Target, an SSI family serine proteinase inhibitor from Streptosporangium (perhaps one domain of it): MIPPWGPTVGGPYIKRLTLTVSRPGGVRTVWLGCGPTSGTHPRGEEACALLIRAQGDPARVGPLSWAACPQRYDPVAASATGTWNGRPIRYQRTFSNQCELRAETGVIFSF

Starting antibody Fv, heavy chain then light chain: VH: QVQLQESGPGLVAPSQSLSITCTVSGFSLTDYSVNWVRQPPGKGLEWLGMIADKGLTFYNSALKSRLSISKDNSKSQVFLKMNSLHTDDTARYYCARKRLTQLLYWGQGTTLTVSS VL: DIVLTQSPASLSASVGETVTITCRASGNIDYRLAWYQQKQGKSPQLLVYYAYRLLDGVPSRFSGSGSGTQYSLKINSLQPDDFGSYYCQHGEAFTWTFGGGTKLEIK

Backbone model:
């Protein structure tokens, strides 16, 4: 018997992150569950594919390409908190702009 | 092709001011930041500061009181100014452009000697 | 501010040997570490970015590794062209720092 609110063993809830992007104009937050994909992320399937390869750690994703970003100063902060297969996840970083954020983390923070 | 080239006075007396010019090509200063790095003879690299696309500047805190970085976008030139020079400021001065968080494109550097 | 402590400061080795240079950060930098090579009289050249990734054209005998505060550059089968100085570097959006350097000399 698997209770719907207690997913600590083998359930999809053990891969769950709250993702936040902070800009001068405001803060946007989504949540994302993986295996299976769930939550409010607009590109949740793609974000989960990246996170599964990175074992839930956004710092292990990138950079996905040696991107030639325009280097506009338009700072953005990204954070991820939650649980991945019983491990706590804590990620926080500020980038010079959205292009550099995307180059290092893919679509994980594209919301 | 991205290129950067430094030019400066070569020799300056102590207590005077330094002005070094970085001339860039292959990219626009309205789209990219430029960094300054120096290297004293026989010693390591030291980041001095940067100027962002919109003109905002960031400096090495140890040198901030003596540094000024500015630019002329239309001339594709970035300027490093340093005042109150002393002999410890003798170094090779580089300008460089980043790609992501690394300095990929470097000028050849120009040597400044501060000597009586 | 992050401080990078690089060791050793100098190293003598023969062609064909394998060497390892280390870089310790004063706090967690989450793989945001680069390695540069500088030959005498030349500008620094990027070898490795994001701790592990080789820049295109860099020979595969170079490799970067590490996590958290501890990072290494390994050079297998040293070639004559590999002798020179090596620097680690950490950069954030607004601040940049270099390690003190390692001079690699022919034994």
């Amino acid at each position: 018997m698997i209770p719907p609110w207690g997913p600590t063993v083998g359930g999809p809830y053990i891969k769950r992150l709250t993702l936040t992007v902070s800009r001068p104009g405001g803060v946007r937050t989504v949540w994302l569950g993986c295996g299976p994909t769930s939550g409010t992320h607009p590109r949740g399937e793609e974000a989960c594919a990246l996170l599964i390869r990175a074992q839930g750690d956004p710092a292990r994703v990138g950079p996905l390409s040696w991107a030639a970003c325009p280097q506009r100063y338009d700072p953005v902060a990204a954070s991820a908190t939650g649980t991945w297969n019983g491990r706590p996840i804590r990620y926080q970083r500020t980038f010079s702009n959205q292009c550099e954020l995307r180059a290092e983390t893919g679509v994980i923070f594209s919301f | 092709q991205v290129q950067l080239q430094e030019s400066g006075p070569g020799l300056v007396a102590p207590s005077q001011s330094l002005s070094i010019t970085c001339t860039v090509s292959g990219f626009s200063l309205t789209d990219y930041s430029v960094n300054w790095v120096r290297q004293p003879p026989g010693k390591g690299l030291e980041w001095l500061g940067m100027i962002a696309d919109k003109g905002l500047t960031f400096y090495n805190s140890a040198l901030k009181s003596r540094l000024s970085i500015s630019k002329d976008n239309s001339k594709s030139q970035v300027f490093l100014k340093m005042n109150s020079l002393h002999t410890d400021d003798t170094a090779r001065y580089y300008c460089a452009r980043k790609r992501l968080t690394q300095l990929l494109y470097w000028g050849q550097g120009t040597t400044l000697t501060v000597s009586s | 501010d992050i401080v990078l402590t690089q060791s050793p400061a100098s190293l003598s080795a023969s062609v064909g040997e394998t060497v390892t240079i280390t870089c310790r950060a004063s706090g967690n930098i989450d793989y945001r570490l680069a390695w540069y090579q500088q030959k005498q009289g030349k500008s620094p050249q990027l070898l490795v970015y994001y701790a592990y990734r080789l820049l295109d054209g860099v020979p595969s005998r170079f490799s970067g590794s590490g996590s958290g505060t501890q990072y290494s550059l390994k050079i297998n089968s040293l070639q004559p062209d590999d002798f020179g100085s090596y620097y680690c570097q950490h950069g954030e959006a607004f601040t940049w720092t270099f390690g003190g350097g390692t001079k690699l000399e022919i034994k």

Q: Where does the antibody sit, and what does it touch?

A: Residues are numbered sequentially along each chain. The heavy chain covers target Gln71, Arg72 and Tyr73, and its third loop reaches target Trp66 and Glu100. The light chain covers target Ala59 to Pro63, Trp66, and the strand around Arg93 and Phe95. The site therefore mixes exposed aromatics, arginines and free backbone groups. This starting design is the first baseline; a variant replaces it only if it ranks better. Every structure and outcome here is a model's prediction, not a laboratory measurement.

## Variant 1: heavy-chain 32, light-chain 32

Q: Heavy-chain Tyr32, in CDR-H1, packs against target Gln71. Light-chain Arg32, in CDR-L1, lies along target Arg93 despite the matching charge. What happens with heavy-chain p.Tyr32Asp and light-chain p.Arg32Gly together?

A: The variant ranks far worse, and the baseline stands. The model no longer places either new residue with confidence, so there are no new contacts to read. Both swaps remove a large side chain, and the lost bulk is a plausible reason, though the pair cannot be separated.

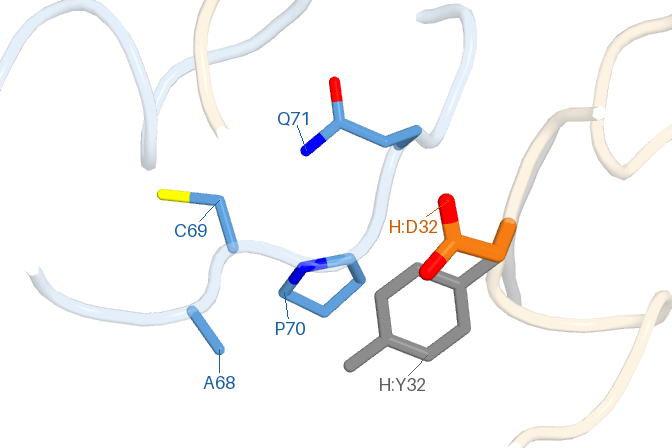
Close-up of heavy-chain p.Tyr32Asp near target Ala68, Cys69, Pro70 and Gln71, with the old side chain gray, the new one orange and the target blue. These views use one predicted model apiece and draw its polar contacts as dashes; the description keeps to bonds found in a majority of the models.

## Variant 2: heavy-chain 32, light-chain 31

Q: Light-chain Tyr31 packs on target Ala59 and Arg60 and hydrogen-bonds to Arg60. How does the baseline respond to light-chain p.Tyr31Glu combined with heavy-chain p.Tyr32Val, which again replaces the tyrosine beside target Gln71?

A: Predicted affinity decreases sharply, and the baseline is unchanged. Neither replacement has a reliable predicted position. Each swap gives up an aromatic ring, which may matter more than the attraction a glutamate could offer target Arg60.

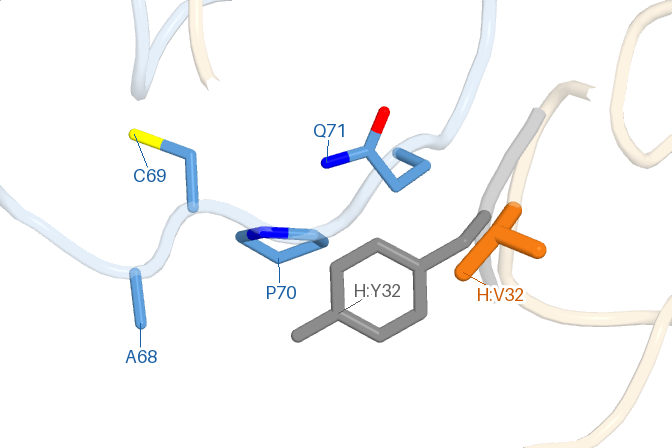
Close-up of heavy-chain p.Tyr32Val near target Ala68, Cys69, Pro70 and Gln71.

## Variant 3: heavy-chain 58 and 100, light-chain 30 and 31

Q: Four swaps arrive together: heavy-chain p.Phe58Leu and p.Leu100Phe, with light-chain p.Asp30Pro and p.Tyr31Gly. In the baseline, heavy-chain Phe58 packs on target Tyr73, heavy-chain Leu100 on target Trp66, and light-chain Asp30 on target Ala59, beside Tyr31's contacts with Ala59 and Arg60. Does the interface hold?

A: This variant scores far below the baseline, which is kept. The model is unsure where all four new residues go. Glycine has no side chain to cover target Ala59 and Arg60, a likely contributor, but four simultaneous swaps leave the blame open.

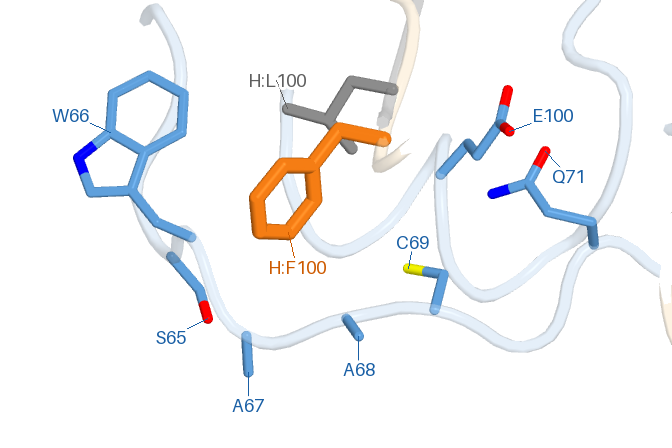
Close-up of heavy-chain p.Leu100Phe near target Ser65, Trp66, Ala67, Ala68, Cys69, Gln71 and Glu100.

## Variant 4: light-chain 32 and 49

Q: Light-chain Tyr49 is a framework residue that packs on target Pro63 and Trp66. What follows from light-chain p.Tyr49Val with light-chain p.Arg32Asp, which places an acid where an arginine lies against target Arg93?

A: The pair is predicted to be strongly deleterious, and the baseline remains. Opposite charges near target Arg93 might have suggested a gain, yet the model finds no dependable position for either residue. One possible reason is that valine is smaller than tyrosine and lacks its ring, leaving less to set against Pro63 and Trp66.

## Variant 5: light-chain 31, 32, 49 and 91

Q: Here all four swaps are in the light chain: p.Tyr31Phe, p.Arg32Lys, p.Tyr49His and p.Gly91Glu. The first three positions contact target Ala59 and Arg60, Arg93, and Pro63 and Trp66 respectively, while Gly91 only grazes Arg93. Does the interface notice?

A: Hardly: the set is predicted to be neutral, so the baseline is not replaced. Phe31 keeps its packing but loses the hydrogen bond to target Arg60; Lys32 and His49 keep their predecessors' contacts, and Glu91 still only grazes Arg93. Elsewhere, heavy-chain Thr101 gains a hydrogen bond to target Glu104, while a few contacts from heavy-chain Ala52 and Arg99 and light-chain Ala93 disappear. The likely reason is conservation: ring for ring at 31 and 49, positive charge for positive charge at 32.

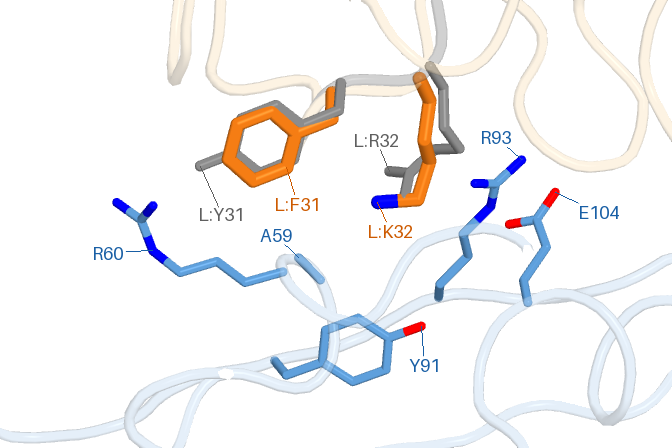
Close-up of light-chain p.Arg32Lys and p.Tyr31Phe near target Ala59, Arg60, Tyr91, Arg93 and Glu104.

## Variant 6: heavy-chain 54, light-chain 49

Q: Heavy-chain Lys54, in CDR-H2, has only slight contact with target Tyr73. What does heavy-chain p.Lys54Phe do alongside light-chain p.Tyr49Ala, at the framework position facing target Pro63 and Trp66?

A: The variant ranks worse, and the baseline holds. Phe54 does pack on target Tyr73, but Ala49 keeps only Trp66 and loses Pro63. Nearby, light-chain Arg53 trades packing on Pro63 for packing on Trp66, and light-chain Leu46 lets go of Trp66. Alanine is probably too small to cover this patch, a cost the new phenylalanine contact does not visibly repay.

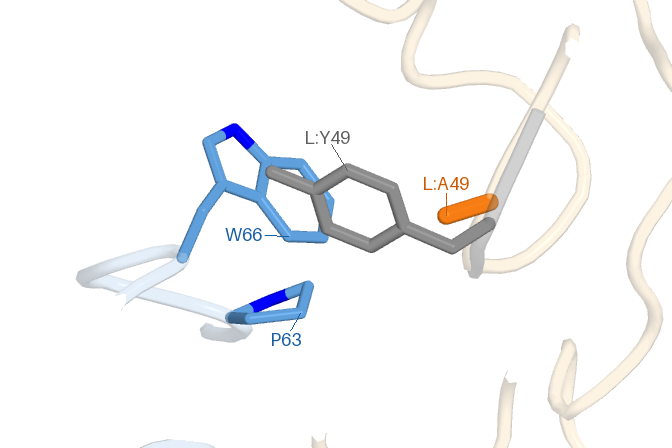
Close-up of light-chain p.Tyr49Ala near target Pro63 and Trp66.

## Variant 7: heavy-chain 32, 58 and 104, light-chain 53

Q: Light-chain Arg53 uses its side chain to hydrogen-bond to the backbone of target Pro63, and also packs there. What if light-chain p.Arg53Glu joins heavy-chain p.Tyr32Asp, p.Phe58Tyr and p.Leu104Phe? The old heavy-chain residues pack on target Gln71, pack on Tyr73, and lightly touch Trp66.

A: The combination is expected to reduce affinity greatly; the baseline stays. None of the four replacements is placed with confidence. Losing the aromatic at heavy-chain 32 may contribute, but this variant cannot isolate it.

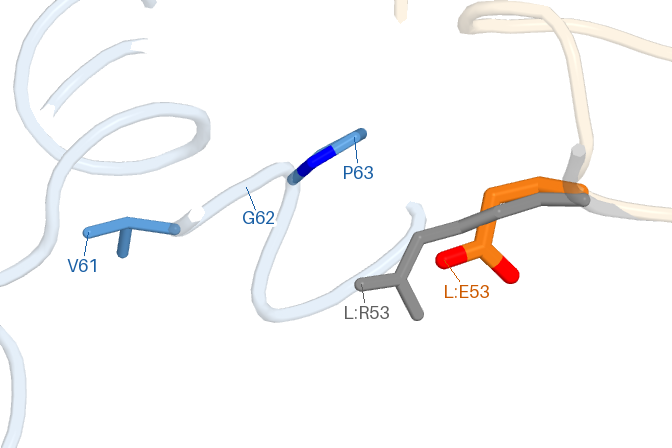
Close-up of light-chain p.Arg53Glu, laid onto the earlier design's pose, near target Val61, Gly62 and Pro63.

## Variant 8: light-chain 49 and 93

Q: Light-chain Ala93, in CDR-L3, packs on target Phe95. What changes with light-chain p.Ala93Val plus p.Tyr49Phe, which keeps a ring over target Pro63 and Trp66?

A: Predicted affinity increases, and this variant becomes the new baseline. Val93 now packs on target Tyr73, Thr94, Phe95 and Ser96, while Phe49 keeps both old contacts. The heavy-chain Ser33 backbone gains a hydrogen bond to target Gln71, although heavy-chain Ala52 loses Tyr73 and Lys98 loses a hydrogen bond to Gln71. Valine's greater apolar bulk probably helps, but the two swaps were not tested apart.

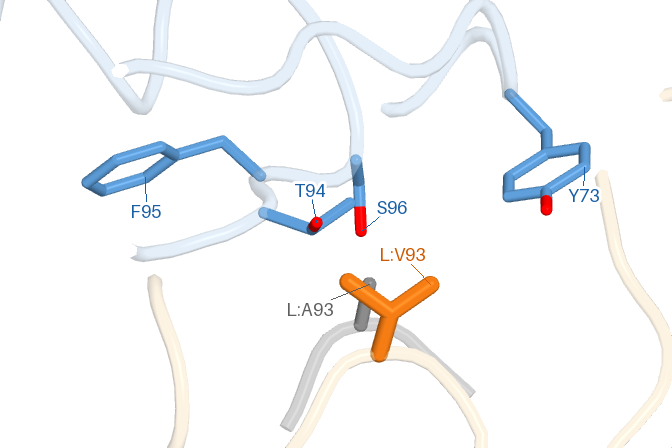
Close-up of light-chain p.Ala93Val near target Tyr73, Thr94, Phe95 and Ser96.

## Variant 9: heavy-chain 32 and 100

Q: In the new baseline, heavy-chain Leu100 packs on target Pro63, Trp66 and Glu100. How does it fare with heavy-chain p.Leu100Asp and p.Tyr32Val, the latter again removing the ring beside target Gln71?

A: It scores far below the baseline, which is retained. Neither residue settles into a trustworthy position. Asp100 would put a negative charge near target Glu100 and beside apolar surface, a poor match in principle, though Val32 shares the suspicion.

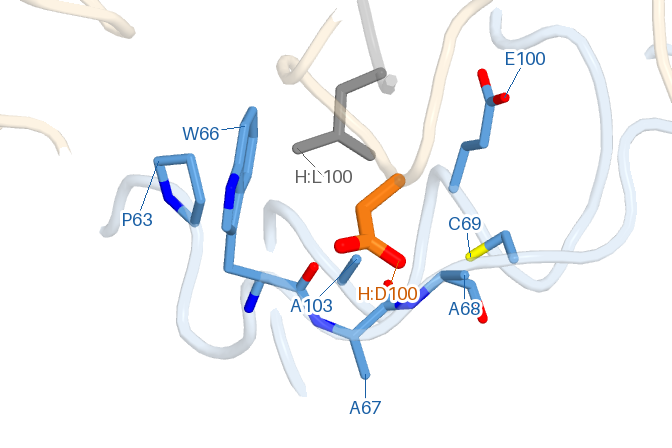
Close-up of heavy-chain p.Leu100Asp, laid onto the earlier design's pose, near target Pro63, Trp66, Ala67, Ala68, Cys69, Glu100 and Ala103.

## Variant 10: heavy-chain 99 and 100, light-chain 31 and 49

Q: The side chain of heavy-chain Arg99 hydrogen-bonds to the backbone of target Trp66 and Ala67 and packs on Trp66 and Ala68. What do heavy-chain p.Arg99Gln and p.Leu100Pro do with light-chain p.Tyr31Leu and p.Phe49Glu? The last three old residues pack on target Pro63, Trp66 and Glu100; on Ala59 and Arg60; and on Pro63 and Trp66.

A: The set ranks far worse, so the baseline carries on. No replacement has a clear predicted place. Glu49 sets a charge against target Pro63 and Trp66 where a ring had packed, one likely problem among four swaps.

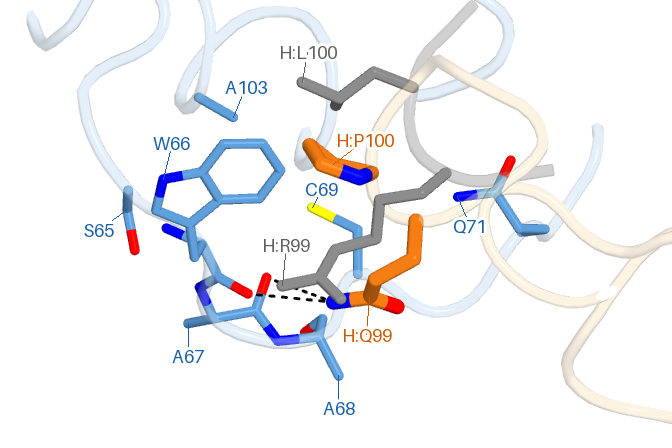
Close-up of heavy-chain p.Leu100Pro and p.Arg99Gln near target Ser65, Trp66, Ala67, Ala68, Cys69, Gln71 and Ala103.

## Variant 11: heavy-chain 100, light-chain 31

Q: Can a flexible apolar residue stand in for heavy-chain Leu100 over target Pro63, Trp66 and Glu100? The variant joins heavy-chain p.Leu100Met to light-chain p.Tyr31Gly, at the position packing on target Ala59 and Arg60.

A: The model says no to the pair: it is predicted to be highly deleterious, and the baseline stays. Met100 moves to target Glu100, Ala103 and Glu104, while Gly31 has no lasting contact. Heavy-chain Ser33 loses its hydrogen bonds to Gln71, though Lys98 gains one. Light-chain Tyr50 exchanges its hydrogen bond to the Ala59 backbone for one to Glu104. The missing side chain at light-chain 31 is a plausible cause, but Met100 is not cleared.

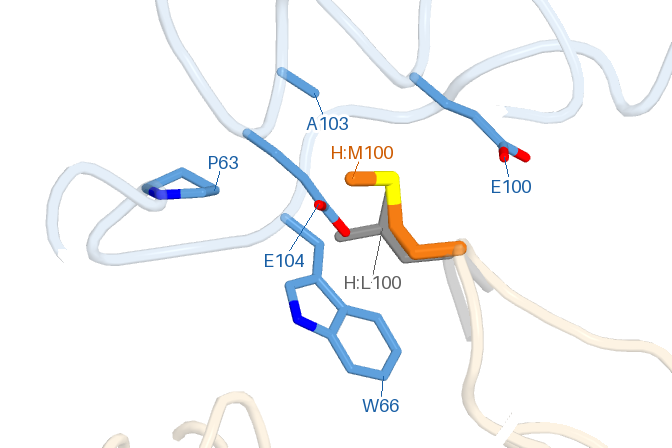
Close-up of heavy-chain p.Leu100Met near target Pro63, Trp66, Glu100, Ala103 and Glu104.

## Variant 12: heavy-chain 54 and 99, light-chain 52 and 94

Q: Heavy-chain Lys54 now sits close to like-charged target Arg72, and heavy-chain Arg99 holds Trp66, Ala67 and Ala68. Light-chain Tyr52 lightly touches target Arg60, Val61 and Gly62, and light-chain Phe94 packs on Tyr73. What comes of heavy-chain p.Lys54Ile and p.Arg99Gln with light-chain p.Tyr52Arg and p.Phe94Glu?

A: The group is expected to enhance affinity, and it becomes the baseline. Ile54 packs on target Tyr73. Gln99 keeps its packing on Trp66 and its hydrogen bond to that residue's backbone, but gives up Ala67 and Ala68. Arg52 makes no lasting contact, and Glu94 only brushes Tyr73. Removing a positive charge from beside Arg72 is a reasonable explanation, though not an isolated one.

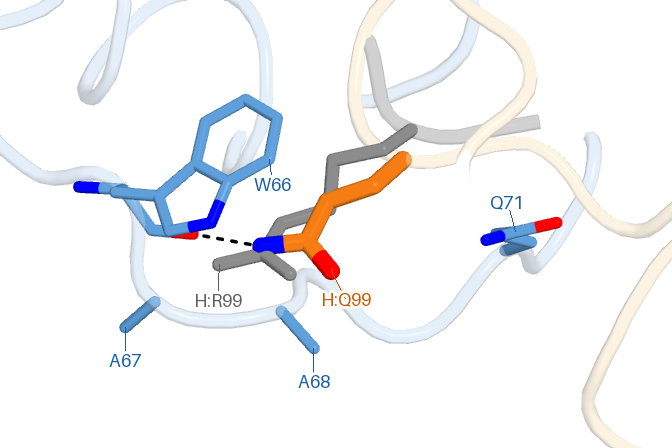
Close-up of heavy-chain p.Arg99Gln near target Trp66, Ala67, Ala68 and Gln71.

## Variant 13: heavy-chain 32, light-chain 92

Q: Light-chain Glu92 forms a salt bridge with target Arg93. What happens with light-chain p.Glu92Val and heavy-chain p.Tyr32Gln, a polar replacement for the ring packed on target Gln71?

A: Predicted affinity decreases by a large margin, leaving the baseline in place. Gln32 still packs on Gln71 and its side chain hydrogen-bonds to that residue's backbone, but Val92 touches nothing steadily. Heavy-chain Lys98 gains hydrogen bonds to Gln71 and Ser96 while losing its backbone hydrogen bond and packing at Gln71; Ser33 also loses a hydrogen bond there. Valine cannot replace the salt bridge, which may explain part of the drop.

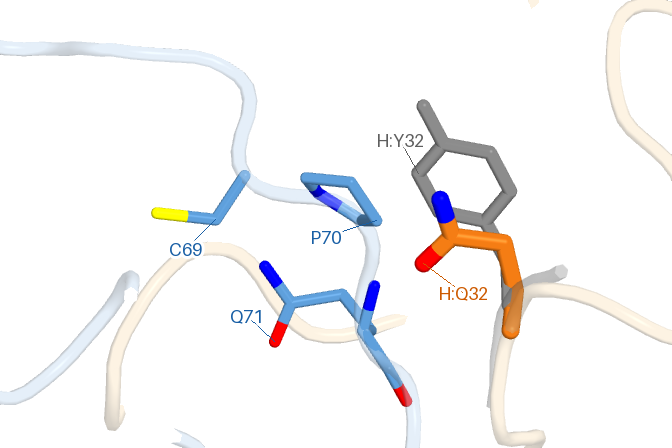
Close-up of heavy-chain p.Tyr32Gln near target Cys69, Pro70 and Gln71.

## Variant 14: heavy-chain 98, light-chain 50

Q: Heavy-chain Lys98 packs on target Gln71, bonds to it through its backbone, and forms a salt bridge with target Glu100. Light-chain Tyr50 hydrogen-bonds to the Ala59 backbone and packs on Gly62 and Pro63. Do heavy-chain p.Lys98Leu and light-chain p.Tyr50Ile preserve this?

A: They do not: the variant ranks far worse and the baseline is kept. Both new side chains lack a confident position. Leucine cannot form the salt bridge and isoleucine cannot form the side-chain hydrogen bond, so lost polar contacts are a likely reason.

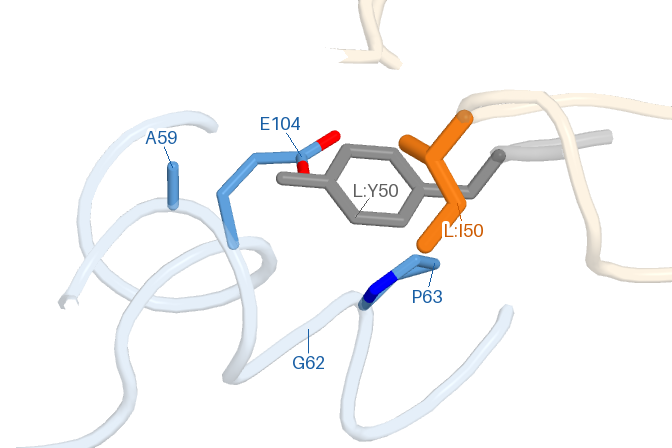
Close-up of light-chain p.Tyr50Ile near target Ala59, Gly62, Pro63 and Glu104.

## Variant 15: heavy-chain 54, light-chain 53

Q: Heavy-chain Ile54 packs on target Tyr73, and the side chain of light-chain Arg53 hydrogen-bonds to the Pro63 backbone. What do heavy-chain p.Ile54Tyr and light-chain p.Arg53Met bring?

A: The pair is predicted to be deleterious, and the baseline survives. Tyr54 turns to target Arg72, packing and hydrogen-bonding there instead of at Tyr73, and Met53 merely grazes Pro63. Heavy-chain Asp53 gains contacts with Gln71 and Arg72, but heavy-chain Leu100 loses Pro63, and hydrogen bonds to Gln71 are reshuffled. Methionine cannot replace arginine's hydrogen bond, which may outweigh the gains.

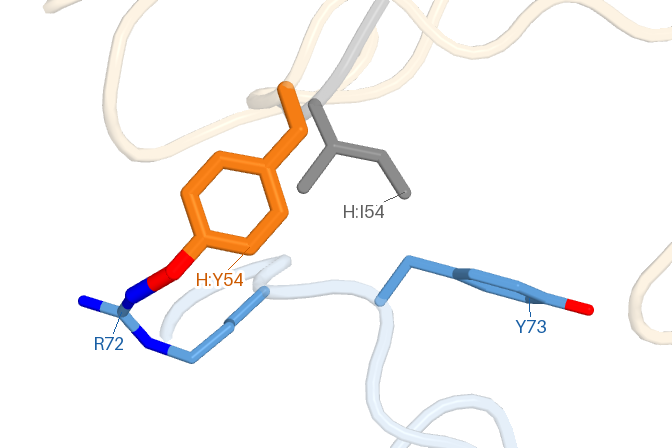
Close-up of heavy-chain p.Ile54Tyr near target Arg72 and Tyr73.

## Variant 16: light-chain 49 and 96

Q: Light-chain Phe49 packs on target Pro63 and Trp66, while light-chain Trp96 has no lasting target contact. What do light-chain p.Phe49Tyr, a return to the starting residue, and p.Trp96Thr do?

A: The variant scores above the baseline and replaces it. Tyr49 keeps the same two contacts, and Thr96 still touches nothing steadily. The changes appear elsewhere: heavy-chain Asp31 forms a salt bridge with target Arg72, Tyr32 reaches Pro70, and the Leu100 backbone hydrogen-bonds to Gln71. In exchange, Lys98 loses its backbone hydrogen bond to Gln71 and its salt bridge with Glu100, and Leu100 leaves Glu100. The swapped residues' own contacts do not explain the gain.

## Variant 17: light-chain 30 and 94

Q: Light-chain Glu94 now hydrogen-bonds to target Tyr73 and packs on it, while light-chain Asp30 packs on Ala59. What is the effect of light-chain p.Asp30Lys and p.Glu94Gly?

A: The two together are expected to reduce affinity greatly, so the baseline stands. Lys30 still packs on Ala59, but Gly94 has no steady contact. Losing the side chain that held Tyr73 is the more visible damage, though the charge reversal at 30 may also count.

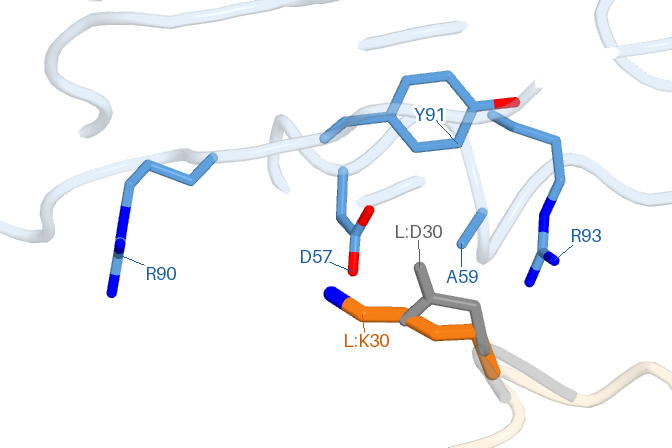
Close-up of light-chain p.Asp30Lys near target Asp57, Ala59, Arg90, Tyr91 and Arg93.

## Variant 18: heavy-chain 52, 56 and 101, light-chain 28

Q: Heavy-chain Ala52 and Leu56 both pack on target Tyr73, heavy-chain Thr101 barely reaches Glu104, and light-chain Asn28 has no lasting contact. What do heavy-chain p.Ala52Phe, p.Leu56Ile and p.Thr101His add with light-chain p.Asn28Glu?

A: Overall, nothing clear: the variant ranks level with the baseline, which is not replaced. Phe52 and Ile56 still pack on Tyr73, His101 hydrogen-bonds to Glu104, and the Glu28 backbone hydrogen-bonds to Arg93. Heavy-chain Gln99 and Leu100 and light-chain Asp30 also gain contacts. The apolar character around Tyr73 is preserved, which fits a neutral result, but why the extra contacts bring no gain is unclear.

## The best design and its lessons

Q: Which design finishes best?

A: Variant 16 does, and it ranks far better than the start. It differs from the start by heavy-chain p.Lys54Ile and p.Arg99Gln, and light-chain p.Tyr52Arg, p.Ala93Val, p.Phe94Glu and p.Trp96Thr.

Final antibody Fv, heavy chain then light chain: VH: QVQLQESGPGLVAPSQSLSITCTVSGFSLTDYSVNWVRQPPGKGLEWLGMIADIGLTFYNSALKSRLSISKDNSKSQVFLKMNSLHTDDTARYYCARKQLTQLLYWGQGTTLTVSS VL: DIVLTQSPASLSASVGETVTITCRASGNIDYRLAWYQQKQGKSPQLLVYYARRLLDGVPSRFSGSGSGTQYSLKINSLQPDDFGSYYCQHGEVETTTFGGGTKLEIK

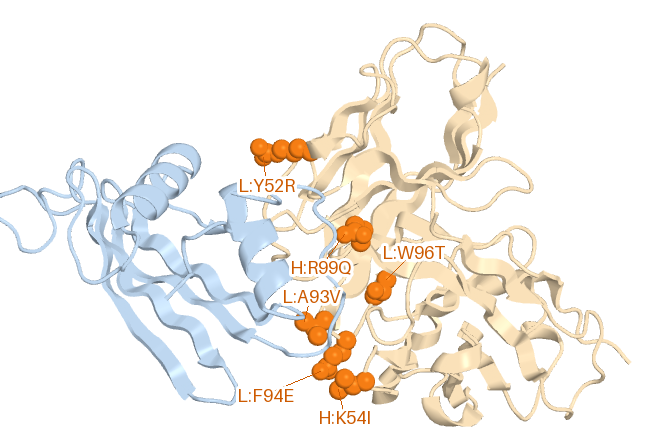
The whole final complex, with the target pale blue, the binder pale orange and the side chains that differ from the start shown as orange spheres.

Q: What does this target want from a binder?

A: The predictions favor a heavy chain that surrounds target Tyr73 with apolar side chains at 52, 54, 56 and 58, with isoleucine at 54 the choice carried forward. They favor tyrosine at heavy-chain 32, beside Cys69, Pro70 and Gln71: aspartate, valine and glutamine appear there only in variants that rank far worse, always with other swaps. Leucine at heavy-chain 100 has the same kind of support, since phenylalanine, aspartate, proline and methionine all sit in strongly losing combinations. Asp31 and Asp53 suit the stretch around target Arg72.

On the light chain, an aromatic ring belongs at 49, over target Pro63 and Trp66; tyrosine, phenylalanine and histidine are all tolerated, while alanine, valine and glutamate come with losses. Position 31 also favors a ring over Ala59 and Arg60. Tyr50 and Arg53 offer side-chain hydrogen bonds to the target backbone, Val93 supplies apolar cover near Phe95, and Glu94 holds Tyr73.

What to avoid, as far as bundled swaps can show, is glycine at light-chain 31 or 94, small or charged residues at light-chain 49, and an acid at heavy-chain 32 or 100. A new contact is not a guarantee either: several variants gain some and still rank no better.